Q: The target is cell division protein ZapA from Bacteroidota: MDDVMKIHLLIDNERYPLTIRREDELLYRNAAKQIDNKLNKYRSRFPDFSPTRHWAMAALELAFENISMKDKNNTEPYQEKLKELTKEIEQYLSKNG

The starting antibody Fv, numbered sequentially along each chain, is: VH: EVQLVQSGAEVKKPGESLKISCKGSGYTFTYWEIGWVRQMPGKGLEWMGIIASYNNDARYSPSFQGQVTISADKSITTAYLQWSSLKASDTAMYYCARESYYGEQLFDYWGQGTLVTVSS VL: DIVMTQTPLSSPVTLGQPASISCRSSQSLVNINGDSELSWLQQRPGQPPRLLIYKASSRASGVPDRFSGSGAGTDFTLKISRVEAEDVGVYYCMQTKKLPLTFGGGTKVEIK

A model of the two together, with the target as the first chain:
Amino acid sequence: MDDVMKIHLLIDNERYPLTIRREDELLYRNAAKQIDNKLNKYRSRFPDFSPTRHWAMAALELAFENISMKDKNNTEPYQEKLKELTKEIEQYLSKNG
Amino acid sequence: EVQLVQSGAEVKKPGESLKISCKGSGYTFTYWEIGWVRQMPGKGLEWMGIIASYNNDARYSPSFQGQVTISADKSITTAYLQWSSLKASDTAMYYCARESYYGEQLFDYWGQGTLVTVSS
Amino acid sequence: DIVMTQTPLSSPVTLGQPASISCRSSQSLVNINGDSELSWLQQRPGQPPRLLIYKASSRASGVPDRFSGSGAGTDFTLKISRVEAEDVGVYYCMQTKKLPLTFGGGTKVEIK
Repeated sequence: MDDVMKIHLLIDNERYPLTIRREDELLYRNAAKQIDNKLNKYRSRFPDFSPTRHWAMAALELAFENISMKDKNNTEPYQEKLKELTKEIEQYLSKNG
Repeated sequence: EVQLVQSGAEVKKPGESLKISCKGSGYTFTYWEIGWVRQMPGKGLEWMGIIASYNNDARYSPSFQGQVTISADKSITTAYLQWSSLKASDTAMYYCARESYYGEQLFDYWGQGTLVTVSS
Repeated sequence: DIVMTQTPLSSPVTLGQPASISCRSSQSLVNINGDSELSWLQQRPGQPPRLLIYKASSRASGVPDRFSGSGAGTDFTLKISRVEAEDVGVYYCMQTKKLPLTFGGGTKVEIK
């Protein structure tokens, strides 16, 4: 049973009507705000660029951040830590065994 | 029942400050946006701006940017329209209206209006 | 800004006869869902505005079925099939697609 709602999101002064899951409301509102913040940043830094170019730069930054978050979820550091702990436990057990 | 009740009529002189209010009831205030609309005597409607009540994010028509301040206090379910220095040209009827943050209807409920008279 | 042009300025109508009001926008009002972001408001004498129609053709709650909206994109019409005395007032179209929200200049409906 879907618990859905109709909302509008304001992005770059345009109202976008969406049907979303109720549990996702805050995520959508935060995403819209993040897009506007990045657009305003690139407009301030590069006032002579076209609106399309500002959008492209905002989209690139968001995509990069998304990919970077996937890399941060890499378990490689935990695997190294587990190896270290295992070594310490084995040393402890051999001395106290 | 949904209601928007505005503060009473005001008679002011040029240069005075003013803050008028719009109190909402009968709905969850933090999930709604409140817009302000001006109607000069004998004239049509002009959108002034909007406030999202849950985080006080206000957006203004370019014609009114820097001329007024729109704010909200969700603890008492009230939106405000404020001038730091009134002009005679600010004489008008001012309406608040609810924008549906949910659903598809904008301005489905309106306040009764606040008449502001600024005379020199 | 999206400019809204409304005609006629005044519409005197015999009681019980139809009335038709036109509204044109300077840009398409079609949203991502394919609906047109156009509303019609009624302002009776001495009263605040009242929402009649949203999304070009959907009646708001409590609005009699003698009011109907039609059109899409840039050209819209509000019709009153049989004008009653209580329908006297000024009618405005309003676009709700982009900020700033903008209104037509209004059409005064009156009984002649």

A: The structures are modeled, so every binding effect is a prediction, not a measurement.

Q: What does VH R59H do?

A: It is predicted to be harmless, but brings no gain and is not kept. In CDR-H2, histidine still rests against target Leu10, while arginine's salt bridge to target Asp36 goes, apparently at little cost.

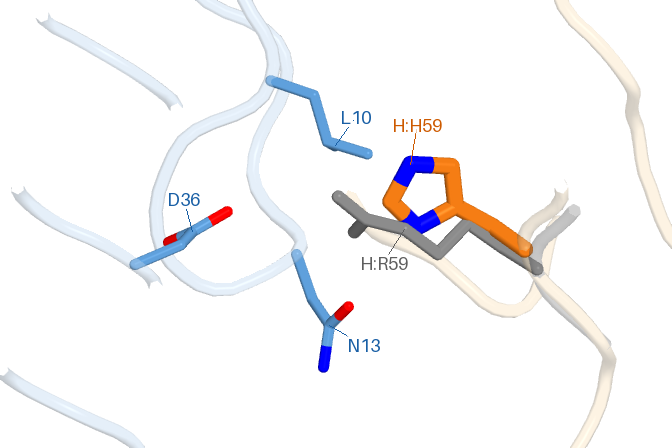
VH R59H near target Leu10, Asn13 and Asp36, with the old side chain gray, the new one orange and the target blue. Each close-up shows one of several predicted models, with close polar atoms joined by dashes; the text goes by what most predictions agree on, which may be fewer bonds.

Q: And VH E33S+Y102F?

A: Predicted affinity is about the same, so the starting design remains the incumbent. Neither residue at CDR-H1 position 33 has a steady contact. In CDR-H3, Tyr102 lies against target Met5, Ile7 and Glu25, hydrogen-bonding to the last; phenylalanine, lacking the hydroxyl, retains only Met5. VH Leu106 also leaves target Arg15.

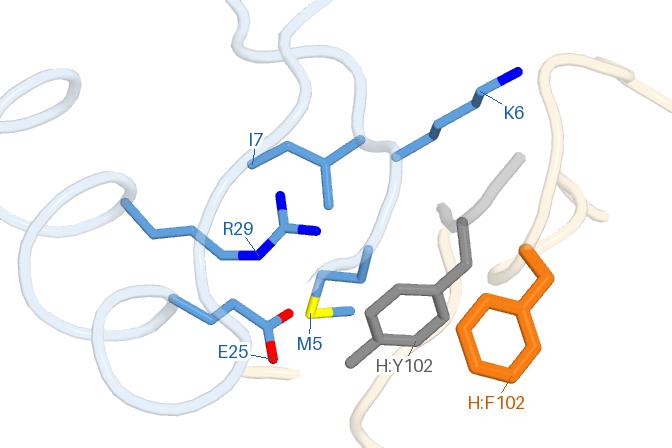
VH Y102F with target Met5, Lys6, Ile7, Glu25 and Arg29.

Q: How about VH R59Q + VL L99I?

A: The pair is predicted to weaken binding and is dropped. Glutamine keeps target Leu10 but loses the Asp36 salt bridge. In CDR-L3, isoleucine preserves leucine's contacts with target Leu10 and Asn13, including the backbone hydrogen bond to Asn13. Histidine lost the same bridge harmlessly, so glutamine itself or isoleucine's branching may fit less well.

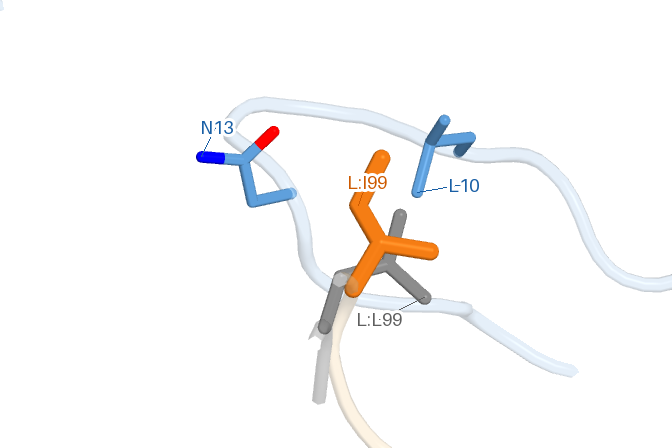
VL L99I beside target Leu10 and Asn13.

Q: What happens with VH A52Y?

A: Predicted binding is stronger, and this design becomes the incumbent. Alanine in CDR-H2 has no steady contact, whereas tyrosine reaches target Leu10. Covering that hydrophobic side chain with a ring probably explains the gain.

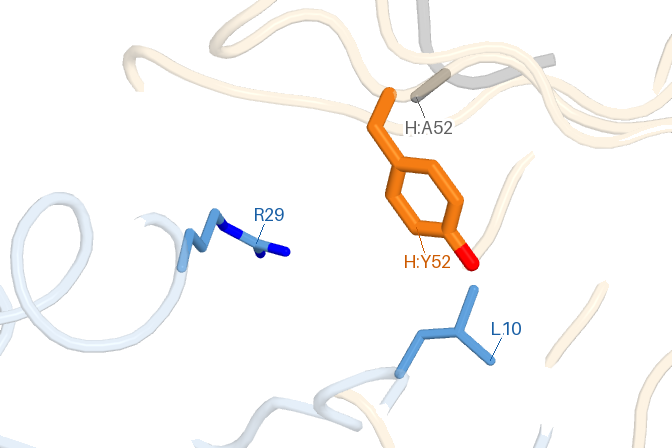
VH A52Y with target Leu10 and Arg29.

Q: What about VH Y102F+L106V?

A: Predicted affinity is far lower, so neither is kept. Tyr102 only grazes target Lys6 and Ile7 in the incumbent, while phenylalanine settles against Met5 and Arg22. Further along CDR-H3, the shorter valine nearly loses leucine's contact with target Arg15. Hydrogen bonds appear from VH Tyr101 to target Glu25 and from VL Asn33 to the target's Pro17 backbone, yet apparently do not compensate. Neither mutation can be blamed alone.

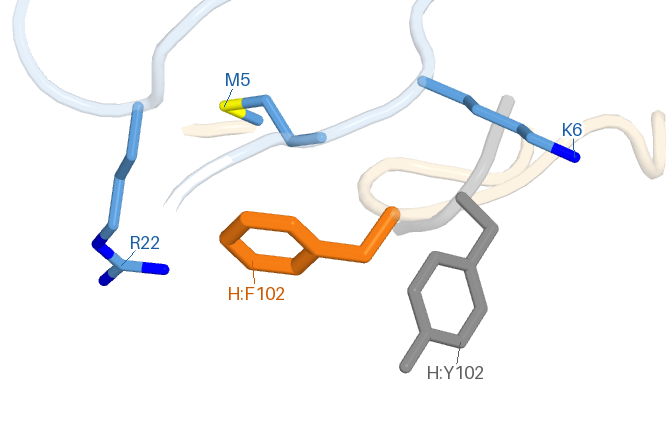
VH Y102F with target Met5, Lys6 and Arg22.

Q: And VH S100V?

A: It is predicted to be harmful, and the incumbent stays. Serine at this CDR-H3 position has no lasting contact and valine only brushes target Arg15, so the contacts leave the loss unexplained.

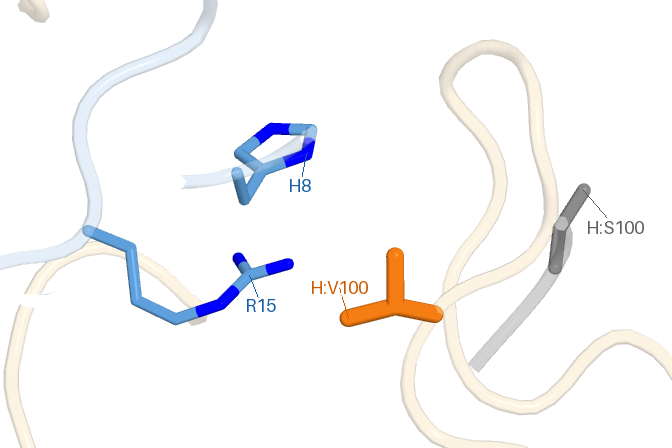
VH S100V near target His8 and Arg15.

Q: How does VH L106F fare?

A: Predicted binding is weaker, so leucine stays. Both side chains lie against target Arg15, but VH Gly103 loses its backbone hydrogen bond to target Lys6, even as VL Lys97 gains a salt bridge to target Glu14. The bulkier ring may shift CDR-H3.

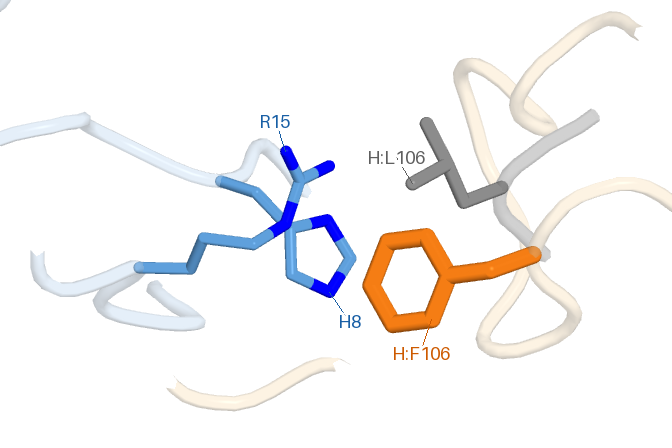
VH L106F beside target His8 and Arg15.

Q: What of VL N33M+E37Q?

A: These CDR-L1 mutations are predicted to weaken binding greatly and are discarded. In the incumbent, Asn33 skims target Pro17, while Glu37 hydrogen-bonds to target His8 and forms a salt bridge with Arg15. Removing that charge could matter, but the mutant cannot be placed reliably on ZapA, so its contacts are unknown.

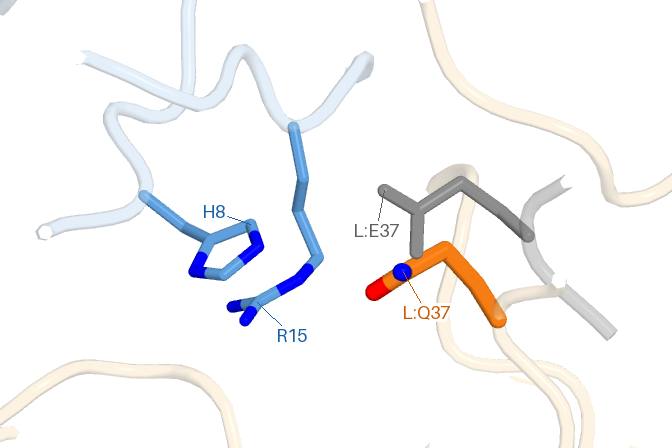
VL E37Q with target His8 and Arg15.

Q: And VH F107H+D108L?

A: The pair is predicted to be helpful, and both join the incumbent. Neither CDR-H3 position steadily touches ZapA before or after. VH Gly103 even loses hydrogen bonds to target Lys6 and His8, and VH Leu106 loses target Arg15. The contacts do not explain the gain; an effect on loop shape is possible.

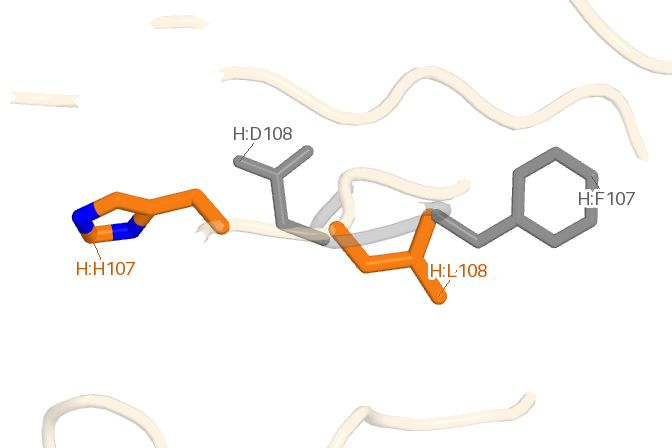
VH F107H+D108L, with the old binder laid onto the new pose and no target residue close enough to draw.

Q: What does VH N55D do?

A: Predicted affinity is much lower, so it is rejected. Asparagine in CDR-H2 hardly reaches target Lys33, and aspartate forms a salt bridge with it. However, VH Tyr54 loses target Asn30, and VL Glu37 loses its hydrogen bond to target His8. The new charge pair may come at the expense of the wider fit.

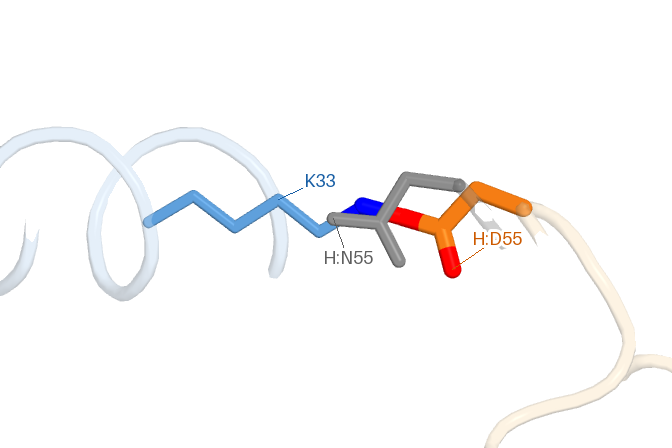
VH N55D beside target Lys33.

Q: How about VH S100V+Y102E?

A: Together they are predicted to strengthen binding, giving a new incumbent. Neither position holds a steady contact before or after, so the cause is unclear. Valine alone was predicted to hurt an earlier incumbent; either the glutamate or the altered CDR-H3 background may account for the difference.

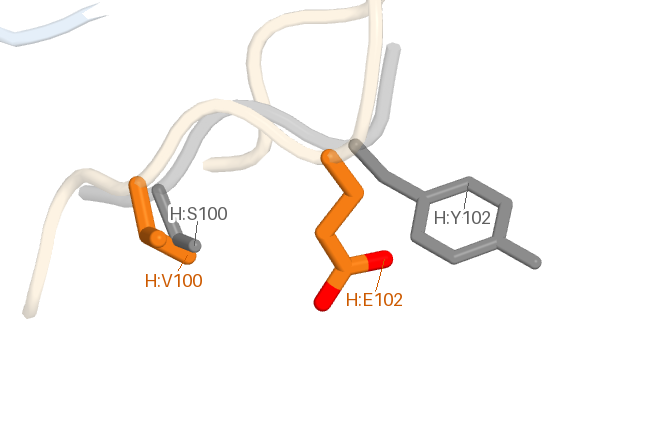
VH S100V+Y102E, with no target residue near enough to draw.

Q: And VH Y52N+E99W?

A: Predicted binding is far weaker, and the incumbent stands. Asparagine gives up tyrosine's contact with target Leu10 and merely grazes Arg29. In CDR-H3, Glu99 hydrogen-bonds to target His8 and pairs with Arg15, while tryptophan finds no steady partner. VL Glu37 loses its Arg15 salt bridge too. Both lost packing and lost charge pairing plausibly contribute.

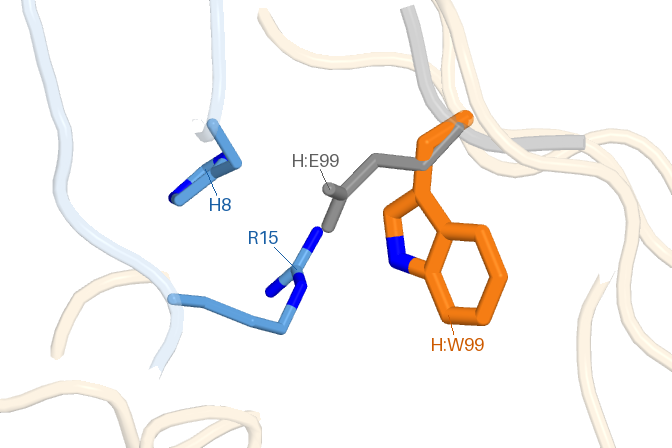
VH E99W with target His8 and Arg15.

Q: What comes of VH Y31D + VL K97R?

A: The combination is predicted to be harmful and is set aside. Tyr31 in CDR-H1 lies across Glu25, Leu26 and Arg29 on a target helix, and aspartate loses that patch. In CDR-L3, arginine turns lysine's packing against target Glu14 into a salt bridge and keeps the backbone bond to Arg15. The lost aromatic surface may outweigh that bridge.

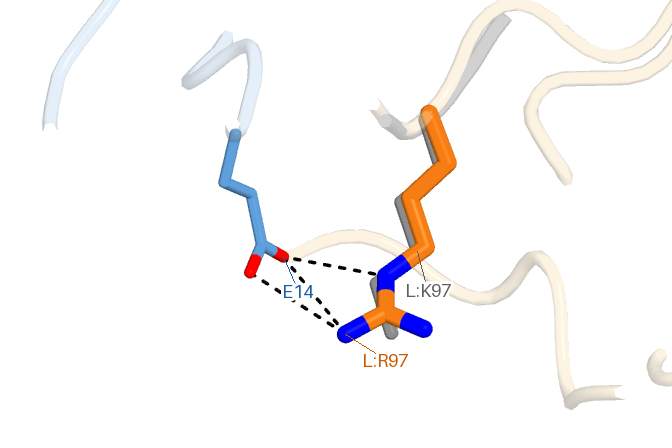
VL K97R beside target Glu14.

Q: What about VH F29D + VL E37D?

A: Predicted affinity is higher, and both are carried forward. Phe29 in CDR-H1 has no steady contact, but aspartate forms a salt bridge with target Arg22. The shorter VL Asp37 gives up glutamate's bonds to target His8 and Arg15, now just brushing the latter. The new bridge may drive the gain, though neither mutation is seen alone.

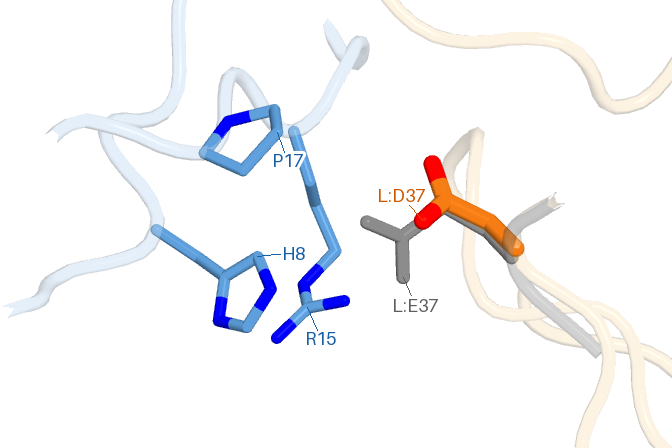
VL E37D with target His8, Arg15 and Pro17.

Q: And VH G103A?

A: Predicted binding is essentially unchanged, so glycine stays. It only skims target Lys6 and alanine has no steady contact, suggesting that this CDR-H3 position now contributes little directly.

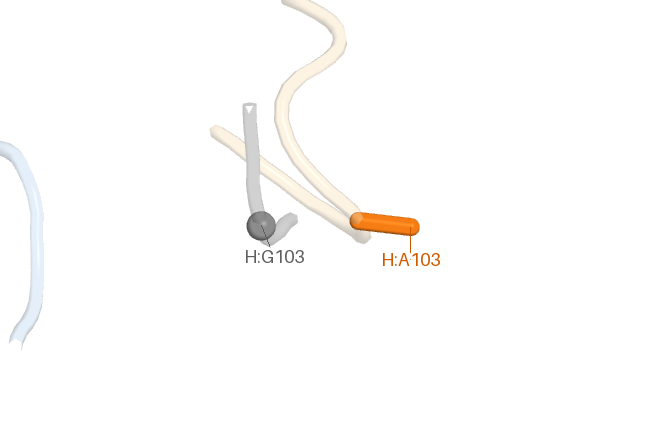
VH G103A, with no target residue close enough to show.

Q: Which design is best overall?

A: The one carrying VH F29D+A52Y+S100V+Y102E+F107H+D108L and VL E37D. Its predicted binding is far stronger than the starting design's, and its interface is modeled with confidence: VH: EVQLVQSGAEVKKPGESLKISCKGSGYTDTYWEIGWVRQMPGKGLEWMGIIYSYNNDARYSPSFQGQVTISADKSITTAYLQWSSLKASDTAMYYCAREVYEGEQLHLYWGQGTLVTVSS VL: DIVMTQTPLSSPVTLGQPASISCRSSQSLVNINGDSDLSWLQQRPGQPPRLLIYKASSRASGVPDRFSGSGAGTDFTLKISRVEAEDVGVYYCMQTKKLPLTFGGGTKVEIK

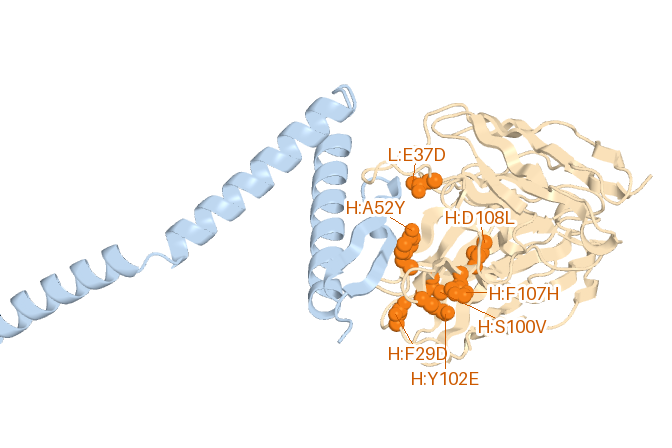
The final complex, with ZapA pale blue, the binder pale orange and side chains that differ from the start as orange spheres.

Q: What does this target want from a binder?

A: The predictions favor aromatic cover: VH Tyr52 on target Leu10, the only gain traced to a single mutation, and VH Tyr31 and Tyr54 along the helix around target Arg29. They also favor well-placed acids facing ZapA's basic residues, with VH Asp29 at Arg22, VH Glu33 at Arg29, VH Glu99 at Arg15 and His8, and VH Glu104 at Lys6.

VL Thr96, Lys97 and Leu99 supply backbone hydrogen bonds to target Arg15 and Asn13, so CDR-L3's shape likely matters, while VL Asn31, Ile32 and Asn33 hold target Pro17. VH position 59 tolerates histidine, and 103 tolerates alanine.

The predictions disfavor designs that remove VH Tyr31 or Tyr52, neutralize VH Glu99 or the acid at VL 37, or replace VH Leu106, although most of that evidence comes from paired mutations. They also disfavor adding a salt bridge at the cost of existing packing, as with VH Asp55.